# Designing a minibinder for [ribosomal protein bS18]-alanine N-acetyltransferase

The target is [ribosomal protein bS18]-alanine N-acetyltransferase.

Target sequence: MAPAGLHIEPGQIHDANELARIHAKGFYRGWPGVEFVSFLEDRHCSVYVACDAKRRIAGFALIRAVADEAELLTIAVDPKWRGKKIGHALLKAVFEDLMMSPITRMFLEVEEQNTAAIKLYTRHGFSTISSRKGYYAKADGSAATALVMSRDLG

Starting binder sequence: SRERLKRYMKAGKTALKKVAEIEGLDLEELKDYLDPNRELTPEDAQDIIDIFDKLIEKNEGGNPIKLNQFKKNKEDFIELKELIEKDQKERKQ

Computed backbone of the complex, before any changes:
Amino acid sequence: MAPAGLHIEPGQIHDANELARIHAKGFYRGWPGVEFVSFLEDRHCSVYVACDAKRRIAGFALIRAVADEAELLTIAVDPKWRGKKIGHALLKAVFEDLMMSPITRMFLEVEEQNTAAIKLYTRHGFSTISSRKGYYAKADGSAATALVMSRDLG
Amino acid sequence: SRERLKRYMKAGKTALKKVAEIEGLDLEELKDYLDPNRELTPEDAQDIIDIFDKLIEKNEGGNPIKLNQFKKNKEDFIELKELIEKDQKERKQ
């Protein structure tokens, strides 16, 4: 259940530019609206949006699923909605939905220095299963390690 | 291929079992569809599509996430039925 005044529903194709706007606020290289159109049209992808009664989007999650496995491709919350547990609500809605699907395991990748995201995922049952040293190139010229995390759903 | 068919058949049975448990469907009535050692026929897949049609109708105007998931499950069984039919046609040649 989302925080008061918000609900979670499926993303729609006309959301694509707003998803891109929110994504760009949270990531070094945000994805453009045309990429979100592609995800919204892909039957293997699911987008969950947290929005108010006027359908102003506070955040979203994007999942890609094939057969019995799913990947959380991204989760993003508009900065003005941070601290209101929107990320928790989005993940809870994703898991509740996937319990009605063929999916039995979920994966994600996260930069090891992103301690806030790692804590969110760990709280939601994910654990680290591997790492890739030097996976991310950072703006300061250093290399960052990506963590691969997974959770069972059944 | 046969490997792809078996993978999608197993995934479909997982989804049916999970949905049946959540929605309170009679698992005894579904046991032949859920048997991991029994391959589904096109008629079996159609029966399951009809189950999801009823769930979709029951949930119209309800939780949009749940409704969307049942539609995705239905689409998966439509594709599975087509894969089963293609496999049977290829065996006859």

All structures and outcomes here are computed predictions, not experimental measurements.

## 1. Tyr8His+Lys66Gly

Would the Tyr8His+Lys66Gly variant hurt the binder's grip on the target? Yes, it is predicted to weaken binding, so the starting design remains the reference, the best design so far.

In binder helix 1, Tyr8 rests against target Ala67, whereas histidine finds no lasting partner. In helix 4, Lys66 lies against target Met100, which glycine only grazes. Lost packing at either site could explain the decline, and glycine may also loosen the helix.

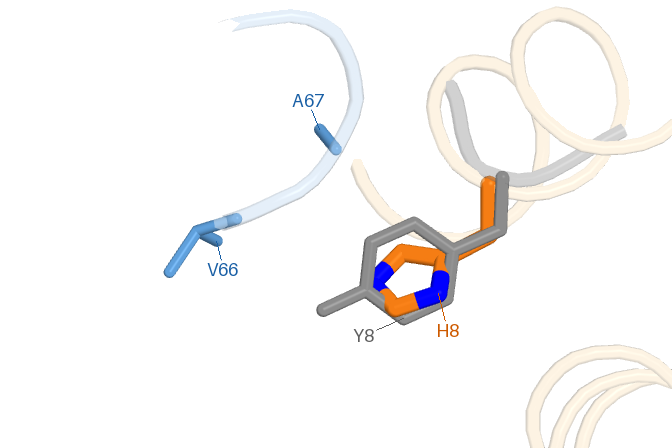
Tyr8His near target Val66 and Ala67, with the old side chain gray, the new one orange and target residues blue. These views use one predicted model apiece and draw its polar contacts as dashes; the description keeps to bonds found in a majority of the models.

## 2. Ala15Tyr+Phe70Tyr

Would Ala15Tyr+Phe70Tyr hurt how this binder sticks to the target? Yes, it is predicted to hurt badly.

In the reference, binder Ala15 nestles against target Ser101 and Pro102, and binder Phe70 against target Met100. The variant cannot be placed reliably, so its contacts are unknown. Tyrosine may be too bulky for alanine's space, but the substitutions cannot be judged separately.

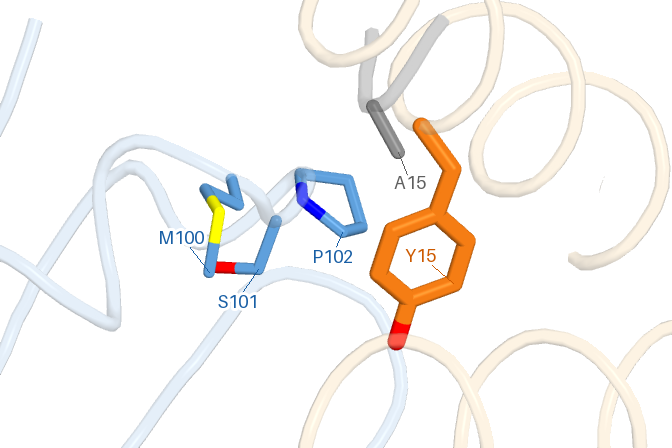
Ala15Tyr beside target Met100, Ser101 and Pro102.

## 3. Arg7Ile+Lys18Leu

Does the Arg7Ile+Lys18Leu variant outperform the reference at binding? No, it is expected to fall far short.

Binder Arg7 touches target Ala67, while binder Lys18 lies along target Met99 and donates hydrogen bonds to the backbone of Leu98, Ser101 and Ile103. No trustworthy bound arrangement emerges for the variant. A leucine side chain cannot form those bonds, a plausible contributor to the loss.

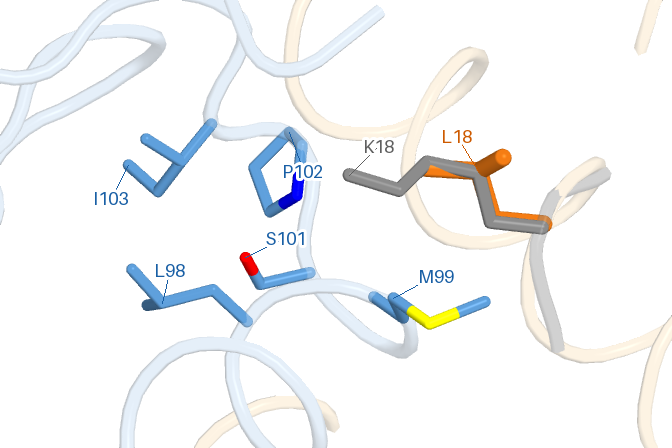
Lys18Leu with target Leu98, Met99, Ser101 and Ile103.

## 4. Gln69Val+Asp76Gln

Would the Gln69Val+Asp76Gln variant loosen the binder's grip? Yes, predicted binding is much weaker.

At binder position 69, valine keeps glutamine's contacts with target Asp97 and Met100 but misses Ser101. Position 76 trades a salt bridge with target Arg43 for contact with Pro102. The binder also shifts, and its Arg7 and Ala11 leave target Ala67. This wider rearrangement may matter more than any single lost contact.

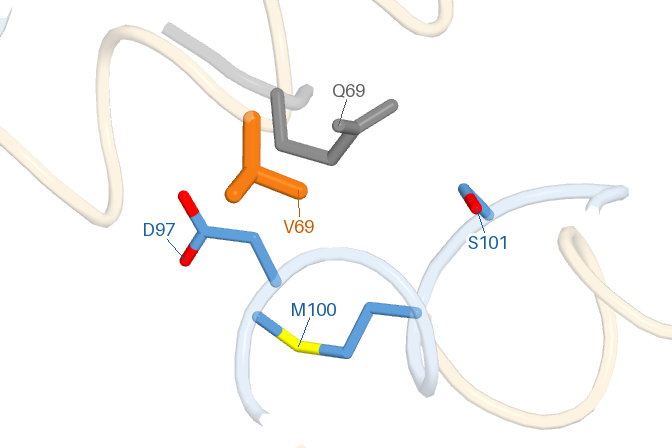
Gln69Val alongside target Asp97, Met100 and Ser101.

## 5. Ile22Tyr+Asn73Trp

Would Ile22Tyr+Asn73Trp make the binder stick less well? Yes, the expected damage is large.

Binder Ile22 leans on target Met99, and binder Asn73 hydrogen-bonds to the backbone of target Met100. With both replaced, the modelled complex is too uncertain to interpret. The large rings may crowd this stretch of the target, and tryptophan is unlikely to reproduce asparagine's bonding geometry.

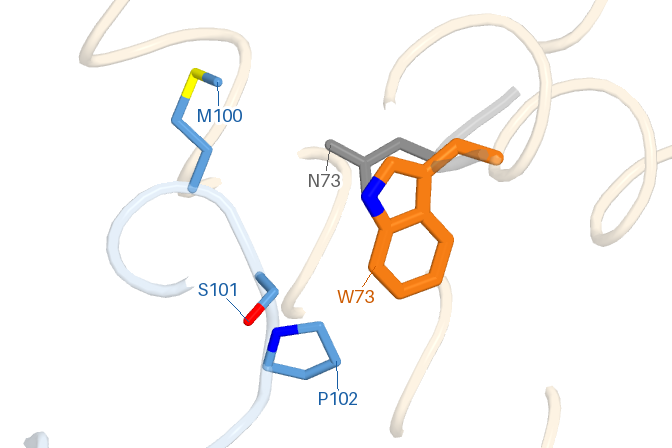
Asn73Trp near target Met100, Ser101 and Pro102.

## 6. Arg7Ile+Asn68Ser

Does the Arg7Ile+Asn68Ser variant bind better than the reference? No, they are predicted to perform alike, and the reference stays.

Binder position 7 now only brushes target Ala67, and position 68 likewise loses most of its contact with target Pro10. Neither contact appears essential. Because Arg7Ile is tolerated here, Lys18Leu becomes the likelier cause of the loss in variant 3.

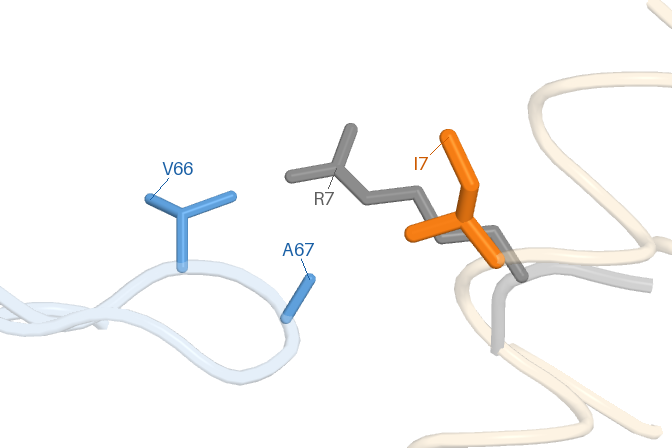
Arg7Ile beside target Val66 and Ala67.

## 7. Pro64Lys+Asn68Gln

Would the Pro64Lys+Asn68Gln variant weaken the binder's hold? No, it is predicted to improve it, and this variant becomes the reference.

Both binder positions stay against target Pro10, and Lys64 adds a salt bridge to target Glu9. Pairing with that acidic side chain, which proline cannot do, is a reasonable explanation, although Gln68 may contribute too.

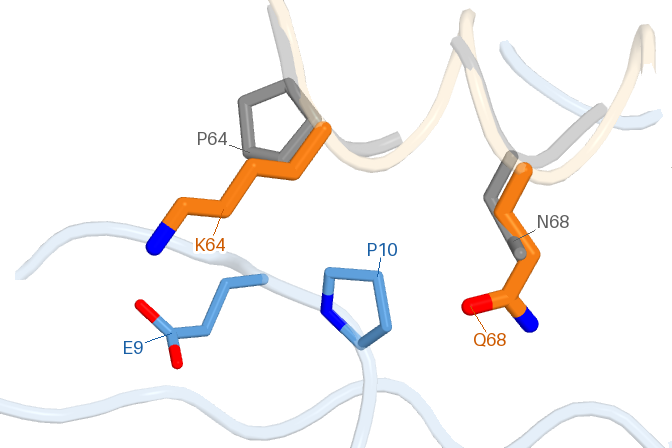
Pro64Lys+Asn68Gln with target Glu9 and Pro10.

## 8. Ala15Ser+Lys66Met

Would Ala15Ser+Lys66Met hurt how the binder sticks? Yes, it is predicted to hurt severely.

The immediate partners are unchanged: binder Ser15 meets target Ser101 and Pro102, and binder Met66 meets target Met100. Elsewhere, binder Lys18 loses its hydrogen bond to the backbone of target Leu98. That hints at a disturbed fit, but the contacts do not explain so large a drop.

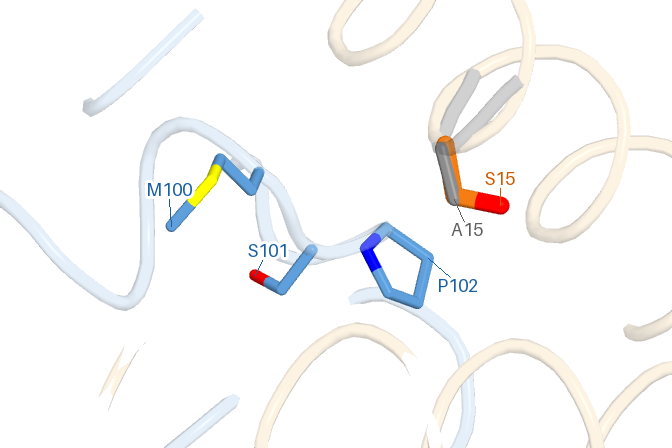
Ala15Ser next to target Met100, Ser101 and Pro102.

## 9. Ile22Gln

Does the Ile22Gln variant outperform the reference? No, its predicted binding is weaker.

Binder Ile22 sits against target Met99, whereas glutamine contacts Met100. Binder Lys18 again loses its bond to target Leu98. A branched hydrophobic side chain probably suits these methionines better than a polar amide, and may help keep the nearby lysine aligned.

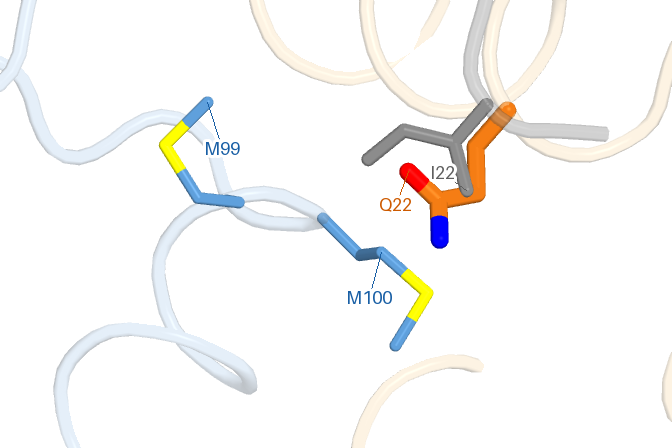
Ile22Gln beside target Met99 and Met100.

## 10. Met9Gln+Gln69Arg

Would the Met9Gln+Gln69Arg variant hurt the binder's grip? No, the modelled grip improves, and both substitutions join the reference.

Binder Arg69 preserves glutamine's contacts with target Asp97, Met100 and Ser101, and its positive tip adds a salt bridge to Asp97. Binder position 9 has no persistent target contact before or after. The new charge pair is thus the likelier explanation, though it is not tested alone.

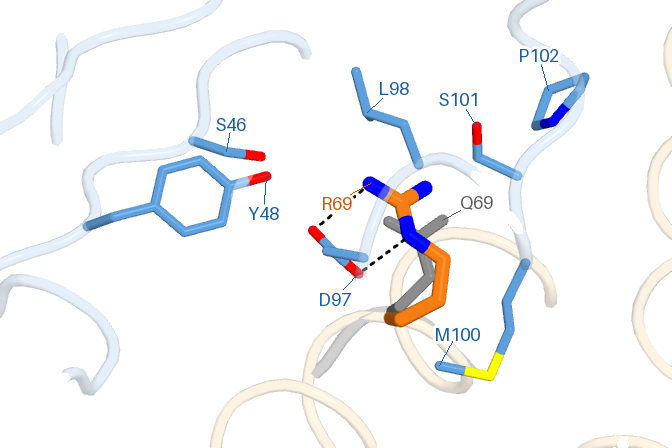
Gln69Arg among target residues including Tyr48, Asp97, Met100 and Ser101.

## 11. Ala11Glu+Asp76Asn

Would Ala11Glu+Asp76Asn impair attachment to the target? Yes, it is expected to.

Binder position 11 moves from target Ala67 to Pro102, and neutral Asn76 gives up the salt bridge to target Arg43. Binder Arg7 also loses its contact with target Ala67 and the salt bridges to Asp68 and Glu69 that it makes in the current reference. Placing glutamate near that acidic patch may be unfavorable, but either substitution could be responsible.

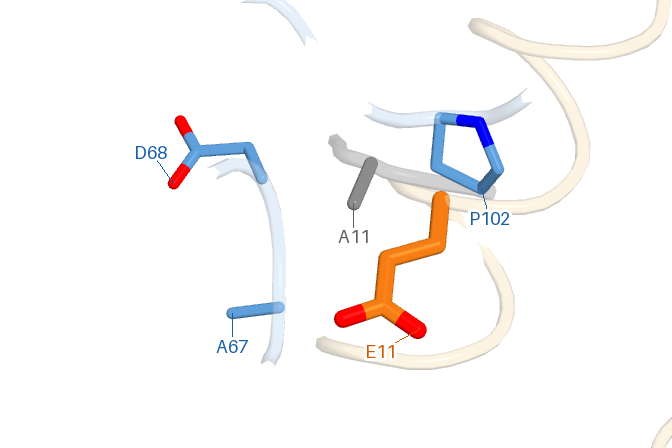
Ala11Glu with target Ala67, Asp68 and Pro102.

## 12. Phe70Tyr+Asp76Tyr

Does the Phe70Tyr+Asp76Tyr variant beat the reference at binding? No, the predictions are about level, and neither substitution is kept.

Binder Tyr70 only skims target Met100. Binder Tyr76 forfeits the bridge to target Arg43 but settles against Ala67 and Pro102, where helix 1 loses some contacts. The new packing may offset the losses. Tolerance of Phe70Tyr here also points toward Ala15Tyr as the problem in variant 2.

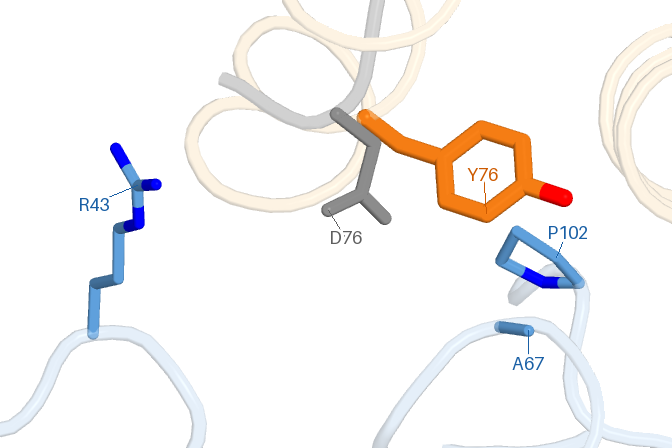
Asp76Tyr near target Arg43, Ala67 and Pro102.

## 13. Lys66Arg

Would the Lys66Arg variant loosen the binder's hold? No, binding is expected to stay about the same, so the reference keeps lysine.

Either side chain rests against target Met100. The contact probably relies on the hydrocarbon stem they share, and arginine's tip finds no additional partner.

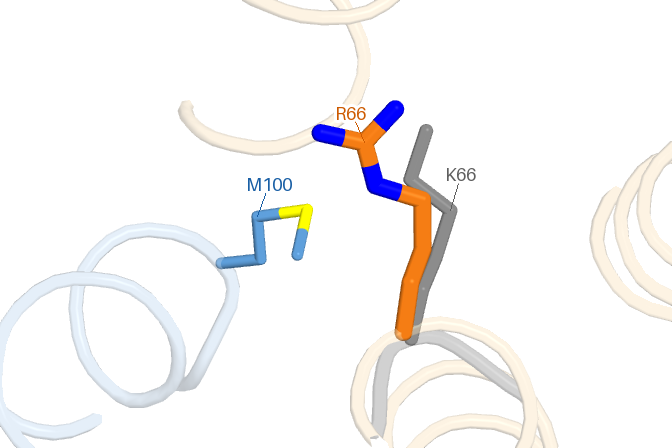
Lys66Arg beside target Met100.

## 14. Lys64Pro+Arg69Gln

Would Lys64Pro+Arg69Gln hurt how the binder sticks? Yes, it is predicted to hurt.

Restoring these starting residues preserves their packing but removes the salt bridges to target Glu9 and Asp97. Binder Ala15 also loses touch with target Ser101. Since binder Gln9 and Gln68 remain, the comparison supports the value of Lys64 and Arg69 together, without dividing the credit.

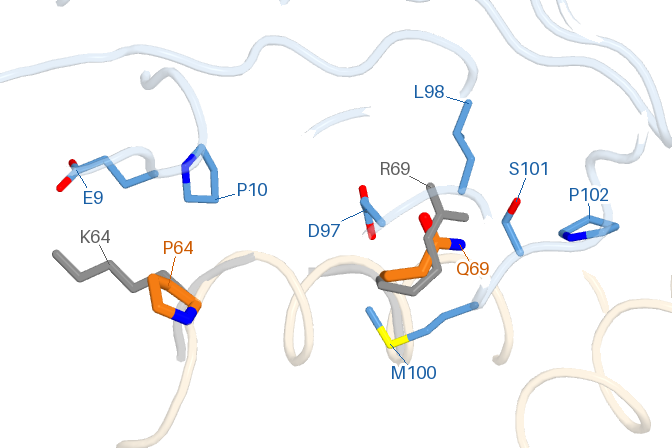
Lys64Pro+Arg69Gln with target residues including Glu9, Pro10, Asp97 and Met100.

## 15. Ala15Phe+Arg69Tyr

Does the Ala15Phe+Arg69Tyr variant outperform the reference at binding? No, it is predicted to do far worse.

The binder has no dependable placement, so any explanation is tentative. Phenylalanine may crowd target Ser101 and Pro102 where alanine fits, and tyrosine lacks the charge for arginine's salt bridge with target Asp97.

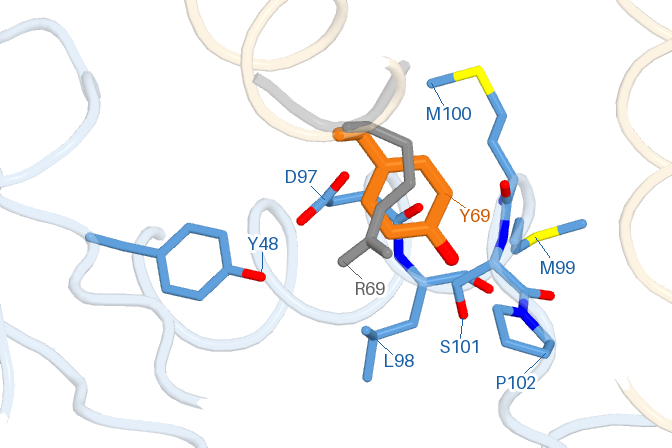
Arg69Tyr, with the variant overlaid on the reference pose, near target Tyr48, Asp97, Met100 and Ser101.

## 16. Lys18Arg

Would the Lys18Arg variant hurt the binder's grip? No, it is predicted to strengthen it, and the substitution is kept.

Binder Arg18 retains lysine's contact with target Met99 and its hydrogen bonds to the backbone of Leu98, Ser101 and Ile103. It also bonds to the backbone of target Leu153. The gain belongs to this substitution alone, probably because arginine's longer reach and broad guanidinium group serve more carbonyl oxygens.

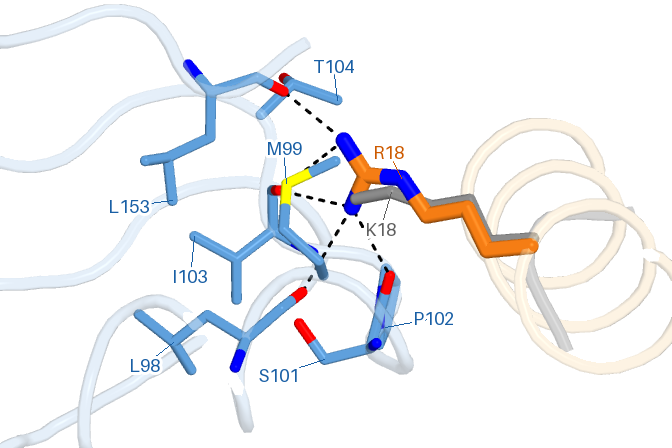
Lys18Arg with target Leu98, Met99, Ser101, Ile103 and Leu153.

## What this target wants from a binder

The best design is variant 16, which carries Met9Gln+Lys18Arg+Pro64Lys+Asn68Gln+Gln69Arg. It is predicted to bind far better than the starting design, with a confidently modelled interface.

Final binder sequence: SRERLKRYQKAGKTALKRVAEIEGLDLEELKDYLDPNRELTPEDAQDIIDIFDKLIEKNEGGNKIKLQRFKKNKEDFIELKELIEKDQKERKQ

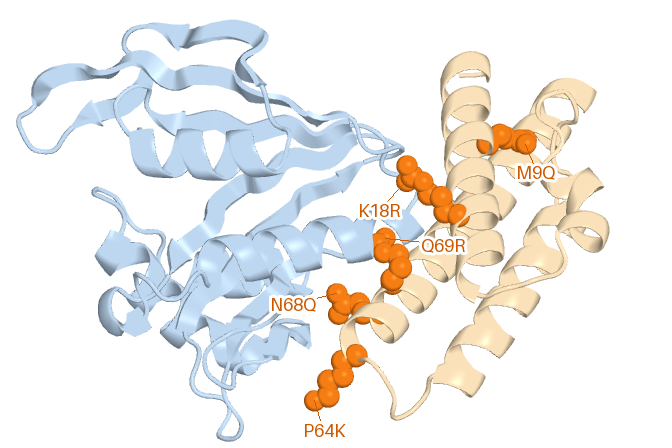
The final complex, with the target pale blue, the binder pale orange and side chains that differ from the start as orange spheres.

The predictions favor binder helices 1 and 4 closing around the target stretch from Asp97 to Ile103. Position 18 does best with arginine, a long hydrogen-bond donor facing the target backbone, which binder Asn73 also engages. Binder Val19, Ile22, Phe70 and a long side chain at 66 surround target Met100, while binder Ile65 covers the patch around target Pro10 and Tyr48.

They also favor complementary charges: binder Lys64 opposite target Glu9, and binder Arg69 opposite target Asp97. Binder Arg7 pairs with target Asp68 and Glu69, and binder Glu75, Asp76 and Glu79 with target Arg43, although the Asp76 bridge appears replaceable by aromatic packing.

The predictions discourage a polar amide at binder position 22. Less certainly, because the evidence comes from paired substitutions, they favor keeping the small alanines at 11 and 15 and avoiding leucine at 18, glycine at 66, valine or tyrosine at 69, and bulky rings at 22 and 73.